# Nanobody substitutions against a type-4 uracil-DNA glycosylase

A glutamate on a target helix, touched by three residues of the starting nanobody's CDR2, marked this site on a type-4 uracil-DNA glycosylase from Bacillota. Around it lay other charged side chains, nonpolar patches and a short loop.

Target sequence: MSKSEQLNILYNRYGKQFEGKEIVVGDGNPDSSLLLIGEAPGKDEVAQKRPFVGMAGKNLAQFLEILGFSREEIYITNAIKHRLSKINPDTGRVSNRPATKEEIEQNREYLIEEIAIIEPKYIVTLGNVPLRSVLGDYKASIGEFHGRLNKVVVLNKEYKLYPLYHPASIIYNAALKEIYIKDLQNLREIIVSTESKT

Starting nanobody: QVQLQESGGGLVQAGGSLRLSCAVSGSVFNIRVVDWYRQAPGKQRELVASLSREGLTLYADSVKGRFTITRDNAKNTVYLQMNSLKPEDTAVYYCHALMRRKGGRPIFEEYWGQGTQVTVSS

All structures, and every verdict on whether binding rose, fell or held, were computed rather than measured. At each step a script made substitutions in the template, meaning the best design so far. Numbering is sequential along each chain and follows no antibody scheme.

## Step 1: R53W

R53, in the binder's CDR2, had no steady contact with the target. Per the prediction, R53W appeared to be neutral, and the template was kept. Tryptophan found no lasting partner either, which probably explained the tolerance.

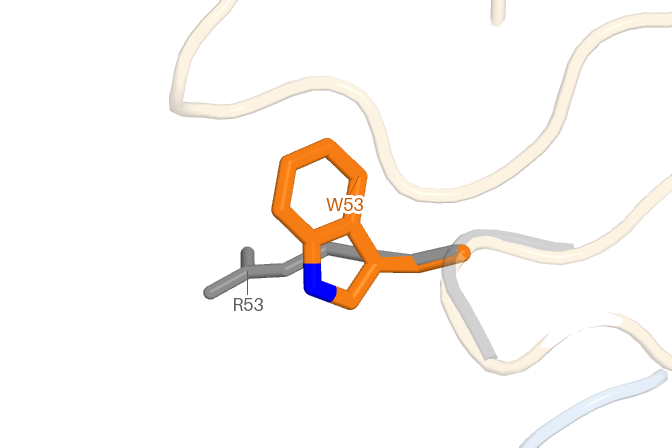
R53W, with the old side chain gray and the new one orange; target residues, blue in close-ups, are too distant to appear. These views use one predicted model apiece and draw its polar contacts as dashes; only those that persist from model to model count as bonds in the text.

## Step 2: R32M

R32 in CDR1 lay against target G68, hydrogen-bonded to its backbone and formed a salt bridge with target E73. For R32M, predicted binding was far lower, and the substitution was dropped. The variant could not be placed reliably, plausibly because methionine offered neither a charge nor a side-chain hydrogen-bond donor.

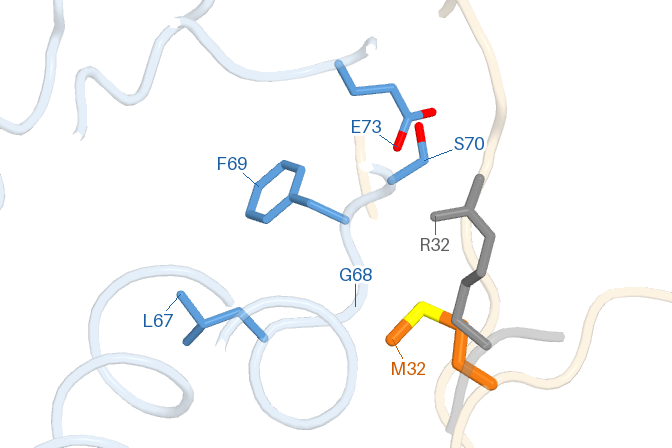
R32M beside target L67, G68, F69, S70 and E73.

## Step 3: S52N

S52 in CDR2 touched target E65 and hydrogen-bonded to it. Predicted affinity for the S52N variant went down sharply, so serine stayed. No dependable binding mode emerged. Asparagine can also donate hydrogen bonds, so its greater size was the likelier problem.

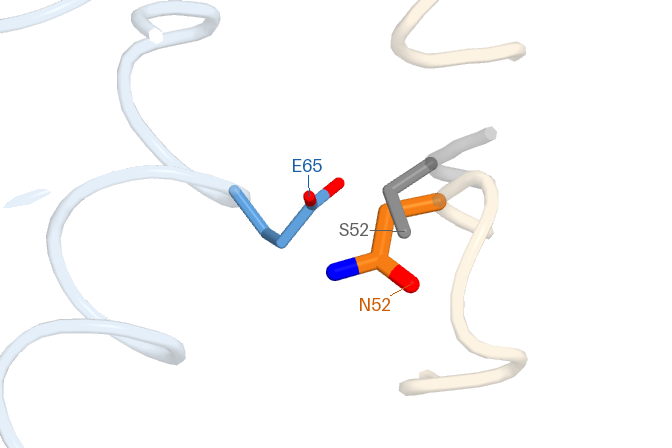
S52N beside target E65.

## Step 4: R32N+L56T+Y59I

Binder R32 held target G68 and E73, L56 rested on target E65 and I66, and Y59 had no steady partner. What happened to modelled binding with R32N+L56T+Y59I was that it fell steeply, and the set was discarded. The geometry of the complex was uncertain. Losing the arginine may have sufficed, given step 2, but the effects were not separated.

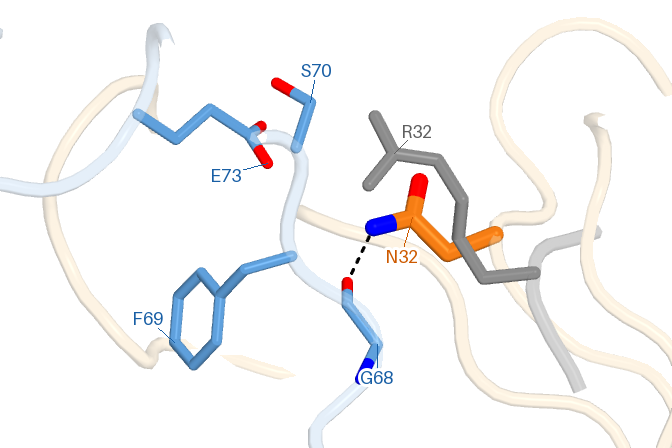
R32N beside target G68, F69, S70 and E73.

## Step 5: L56D+P106H+F108M

Binder L56 touched target E65 and I66. In CDR3, P106 grazed target E195, while F108 contacted target G68, F69, I191, V192 and S196. The thing to know about L56D+P106H+F108M was that it greatly weakened the predicted interaction, so the template stood. No trustworthy complex resulted. Aspartate may have repelled target E65, though no single substitution could be blamed.

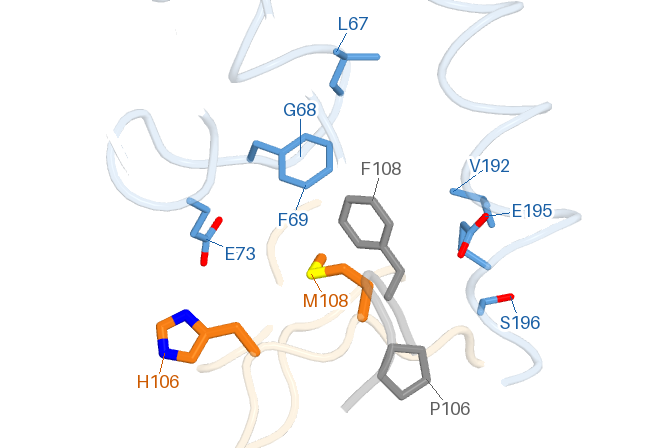
F108M and P106H laid onto the template's pose, near target G68, F69, E73, V192 and E195.

## Step 6: E54K

E54 in CDR2 sat against target E65, one acid beside another. Carrying E54K, the binder was much improved in predicted binding and became the template. K54 kept that contact and added a hydrogen bond to E65 through its own backbone, while binder I107 gained contact with target Y122. Reversing the charge probably removed a repulsion and let CDR2 settle around the glutamate.

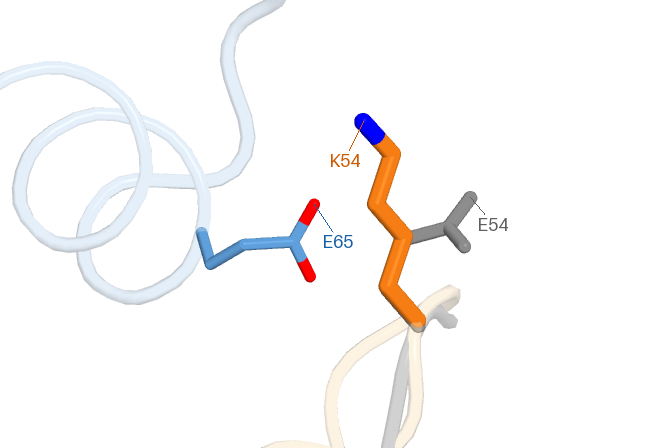
E54K beside target E65.

## Step 7: F108L

In the new template, binder F108 touched target G68, F69, I191 and V192. Per the calculation, F108L appeared to make little difference, and it was not adopted. Leucine retained only G68 and F69. Binder P106 gained contact with target E73, but R100 lost its packing against target F69, and I107 left target S33 and F69. The aromatic ring seemed dispensable.

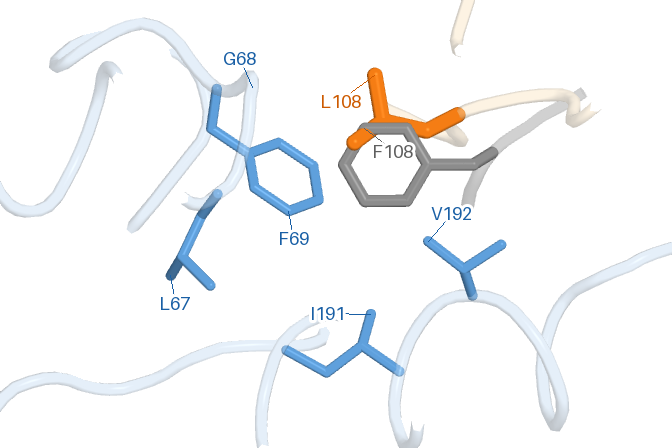
F108L among target L67, G68, F69, I191 and V192.

## Step 8: D35Y

D35 in CDR1 formed a salt bridge with target R188. For D35Y, computed binding was much lower, and aspartate was retained. The model gave no reliable placement. Tyrosine removed the countercharge and added a bulky ring, either of which could have disrupted the interface.

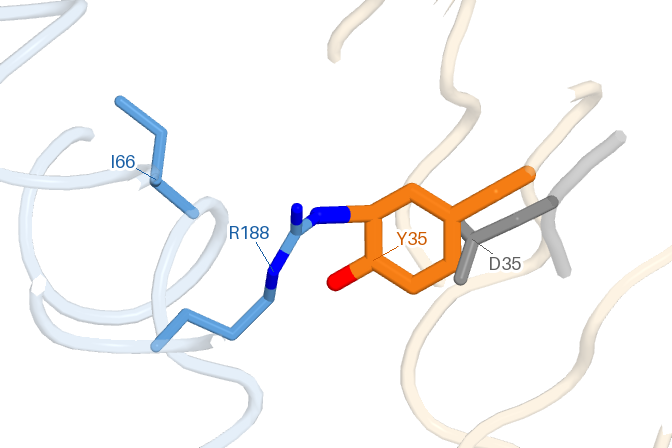
D35Y near target I66 and R188.

## Step 9: S52G

Binder S52 still lay against target E65 and hydrogen-bonded to it. Predicted affinity for the S52G variant went up, and it became the template, keeping E54K. Glycine hardly reached E65, but the backbones of binder R53, G55 and L56 all gained hydrogen bonds to it. Binder I107 lost contact with target Y122. Removing the side chain apparently let the CDR2 backbone cradle the carboxylate, consistent with the poor result for the larger asparagine.

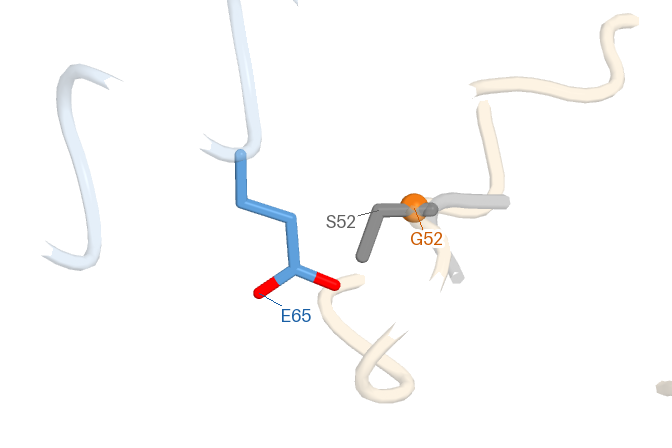
S52G beside target E65.

## Step 10: L58N

L58 in CDR2 covered target I66, I181 and Q185. What happened to expected binding with L58N was that it went down, so leucine stayed. Asparagine only brushed those residues. Binder L56 gained contact with target Q62, and binder E110 lost its hydrogen bond to target S196. Looser packing, the lost bond or both may have been responsible in this template.

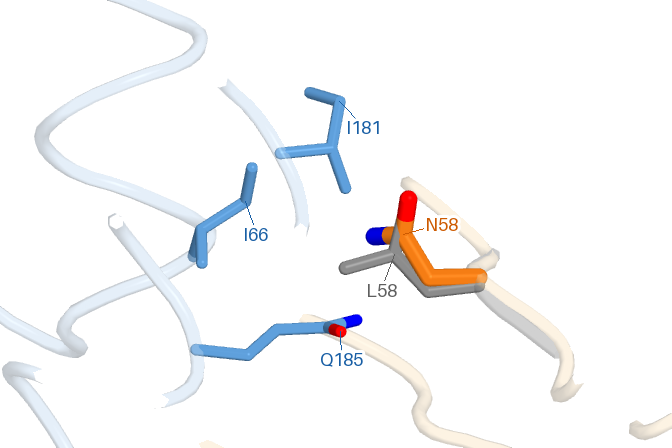
L58N facing target I66, I181 and Q185.

## Step 11: R32K

Binder R32 linked the backbone of target G68 with the carboxylate of target E73. The point about R32K was that it weakened the modelled interaction, and it was set aside. Lysine still touched G68 but made neither the hydrogen bond nor the salt bridge, and binder R105 came near the like-charged target K121. Charge alone seemed insufficient: arginine's branched guanidinium group probably served both partners at once.

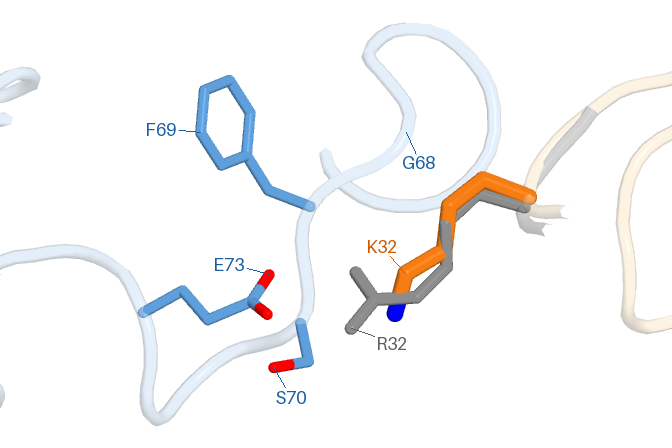
R32K beside target G68, F69, S70 and E73.

## Step 12: S50R+G52I+L58S

In CDR2, S50 grazed target R188, G52 grazed target E65, and L58 covered target I66, I181 and Q185. Carrying S50R+G52I+L58S, the binder was severely impaired in predicted binding and was not kept. Its position on the target was unresolved. Crowding at 52, repulsion from target R188 and lost packing at 58 were all possible causes.

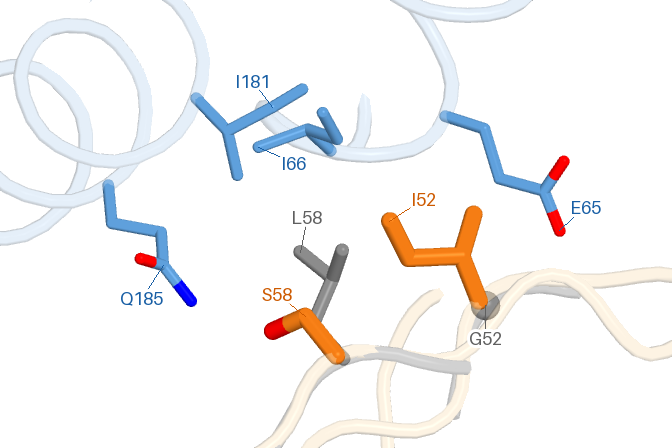
G52I and L58S laid onto the template's pose, with target E65, I66, I181 and Q185.

## Step 13: K54F+L58I+L98P

Binder K54 engaged target E65, L58 covered target I66, I181 and Q185, and L98 in CDR3 touched target R188 and V192. Per the prediction, K54F+L58I+L98P appeared to compromise binding badly, leaving the template in place.

The new residues kept these contacts except that with Q185. Elsewhere, binder Y37 lost its hydrogen bond to target R188, I107 left target E195, F108 left target G68, and L56 gained target Q62. The local contacts did not explain so large a drop; proline may have distorted the base of CDR3, or the charge at 54 may have mattered.

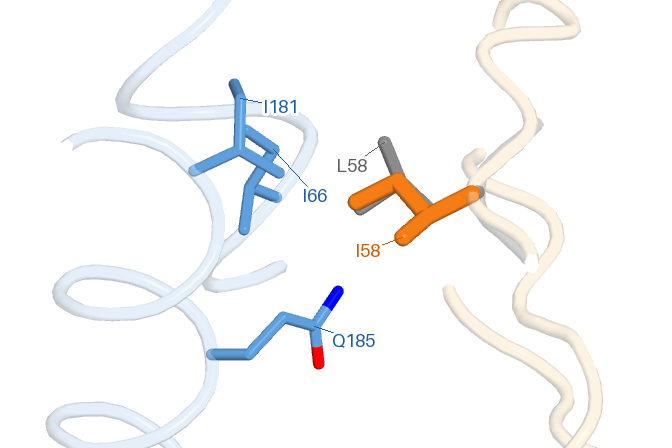
L58I facing target I66, I181 and Q185.

## Step 14: S50D+G52R+L56H

Binder S50 and G52 lightly touched target R188 and E65 respectively. Binder L56 rested on target E65 and I66, bonding to E65 through its backbone. For S50D+G52R+L56H, modelled binding was far lower, and the set was dropped. No convincing arrangement was found. Arginine at 52 plausibly filled the space that E65 needed, although its effect was not isolated.

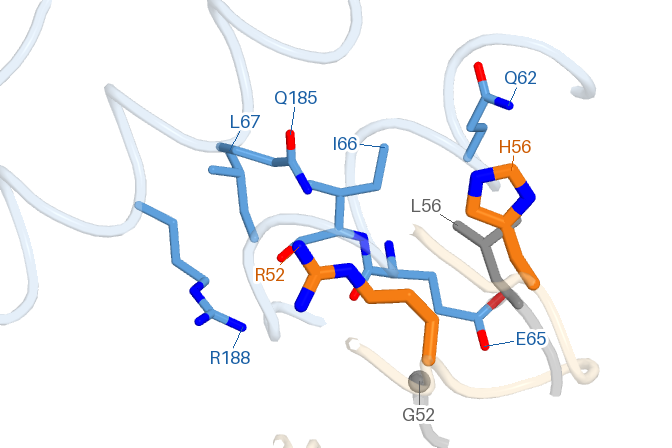
L56H and G52R laid onto the template's pose, near target Q62, E65, I66 and R188.

## Step 15: F108L

Binder F108 now touched target G68, F69 and I191 and shared a backbone-to-backbone hydrogen bond with target K197. Predicted affinity for the F108L variant stayed about the same, and the template was unchanged. Leucine kept only G68 and F69, and binder E110 lost its hydrogen bond to target S196. Covering that target loop seemed to be this position's main role.

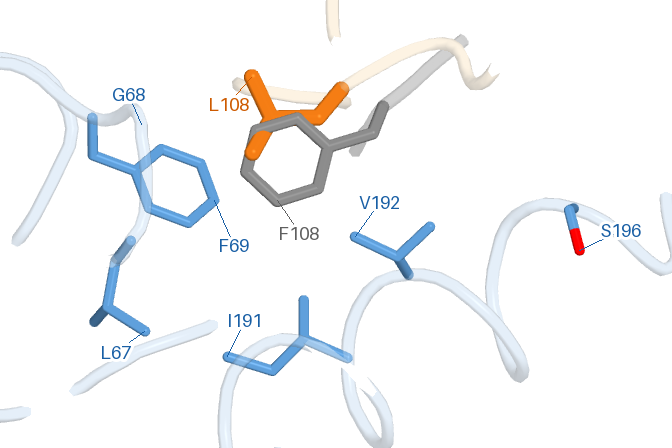
F108L among target G68, F69, I191, V192 and S196.

## Step 16: R100I+G104R+F108L

In CDR3, R100 lay against target F69 and E73, forming a salt bridge with the latter. G104 had no steady partner, and F108 contacted target G68, F69, I191 and K197. What happened to computed binding with R100I+G104R+F108L was that it went up, and all three entered the template.

I100 kept both packing contacts without the salt bridge. R104 touched target D31 and hydrogen-bonded through its backbone to target N29, while L108 covered target G68, F69 and V192. Binder P106 gained target E73, and E110 lost its bond to target S196. Since F108L alone had been neutral, the gain probably involved the wider reach of R104, nonpolar packing by I100, or the combination.

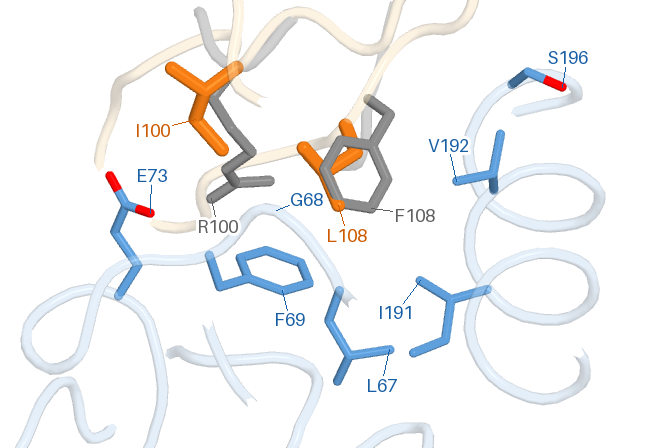
F108L and R100I near target G68, F69, E73, I191 and V192.

## Step 17: L58N

Binder L58 still covered target I66, I181 and Q185. The thing to know about L58N here was that it left the predicted interaction essentially alone, and it was not adopted. Asparagine again merely brushed the patch. Binder L56 gained target Q62, and framework K64 lost its salt bridge with target E178. The contacts did not clearly explain the difference from step 10; the cost evidently depended on the rest of the binder.

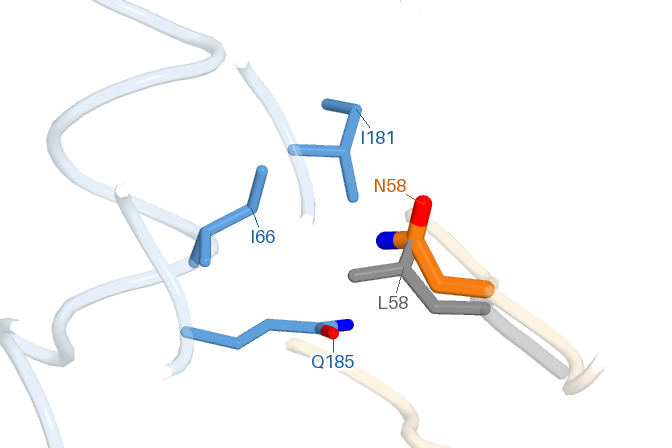
L58N beside target I66, I181 and Q185.

## The best design and what the target favored

The best design carried S52G+E54K+R100I+G104R+F108L. It was predicted to bind far better than the start, with a confidently modelled interface.

Final sequence: QVQLQESGGGLVQAGGSLRLSCAVSGSVFNIRVVDWYRQAPGKQRELVASLGRKGLTLYADSVKGRFTITRDNAKNTVYLQMNSLKPEDTAVYYCHALMIRKGRRPILEEYWGQGTQVTVSS

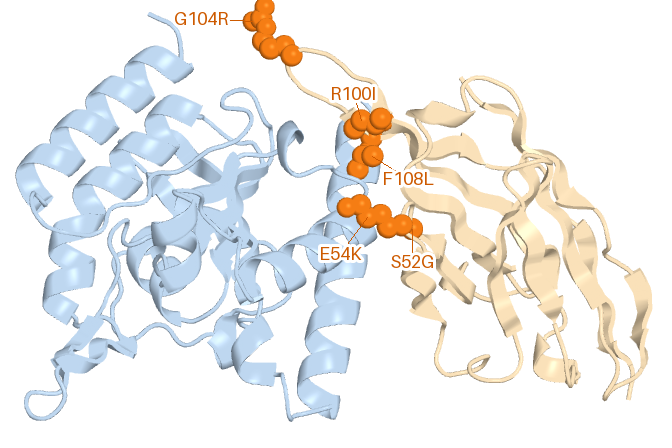
The final complex, with the target pale blue, the binder pale orange and side chains that differ from the start as orange spheres.

The predictions favored a CDR2 that wrapped target E65 in backbone hydrogen bonds from positions 53 to 56, with glycine at 52 and lysine rather than glutamate at 54. In CDR1 they favored arginine at 32, for target G68 and E73, and aspartate at 35, for target R188.

Nonpolar binder side chains supported these anchors: L56 and L58 by target I66, L98 by target V192, and leucine or phenylalanine at 108 over target G68 and F69. Isoleucine at 100 and arginine at 104 were favored as part of a set, and position 53 tolerated tryptophan.

The predictions argued against enlarging position 52, replacing R32 even with lysine, and putting tyrosine at 35. Asparagine at 58 was at best neutral, while polar residues at 56 and proline at 98 were suspect but seen only in combinations.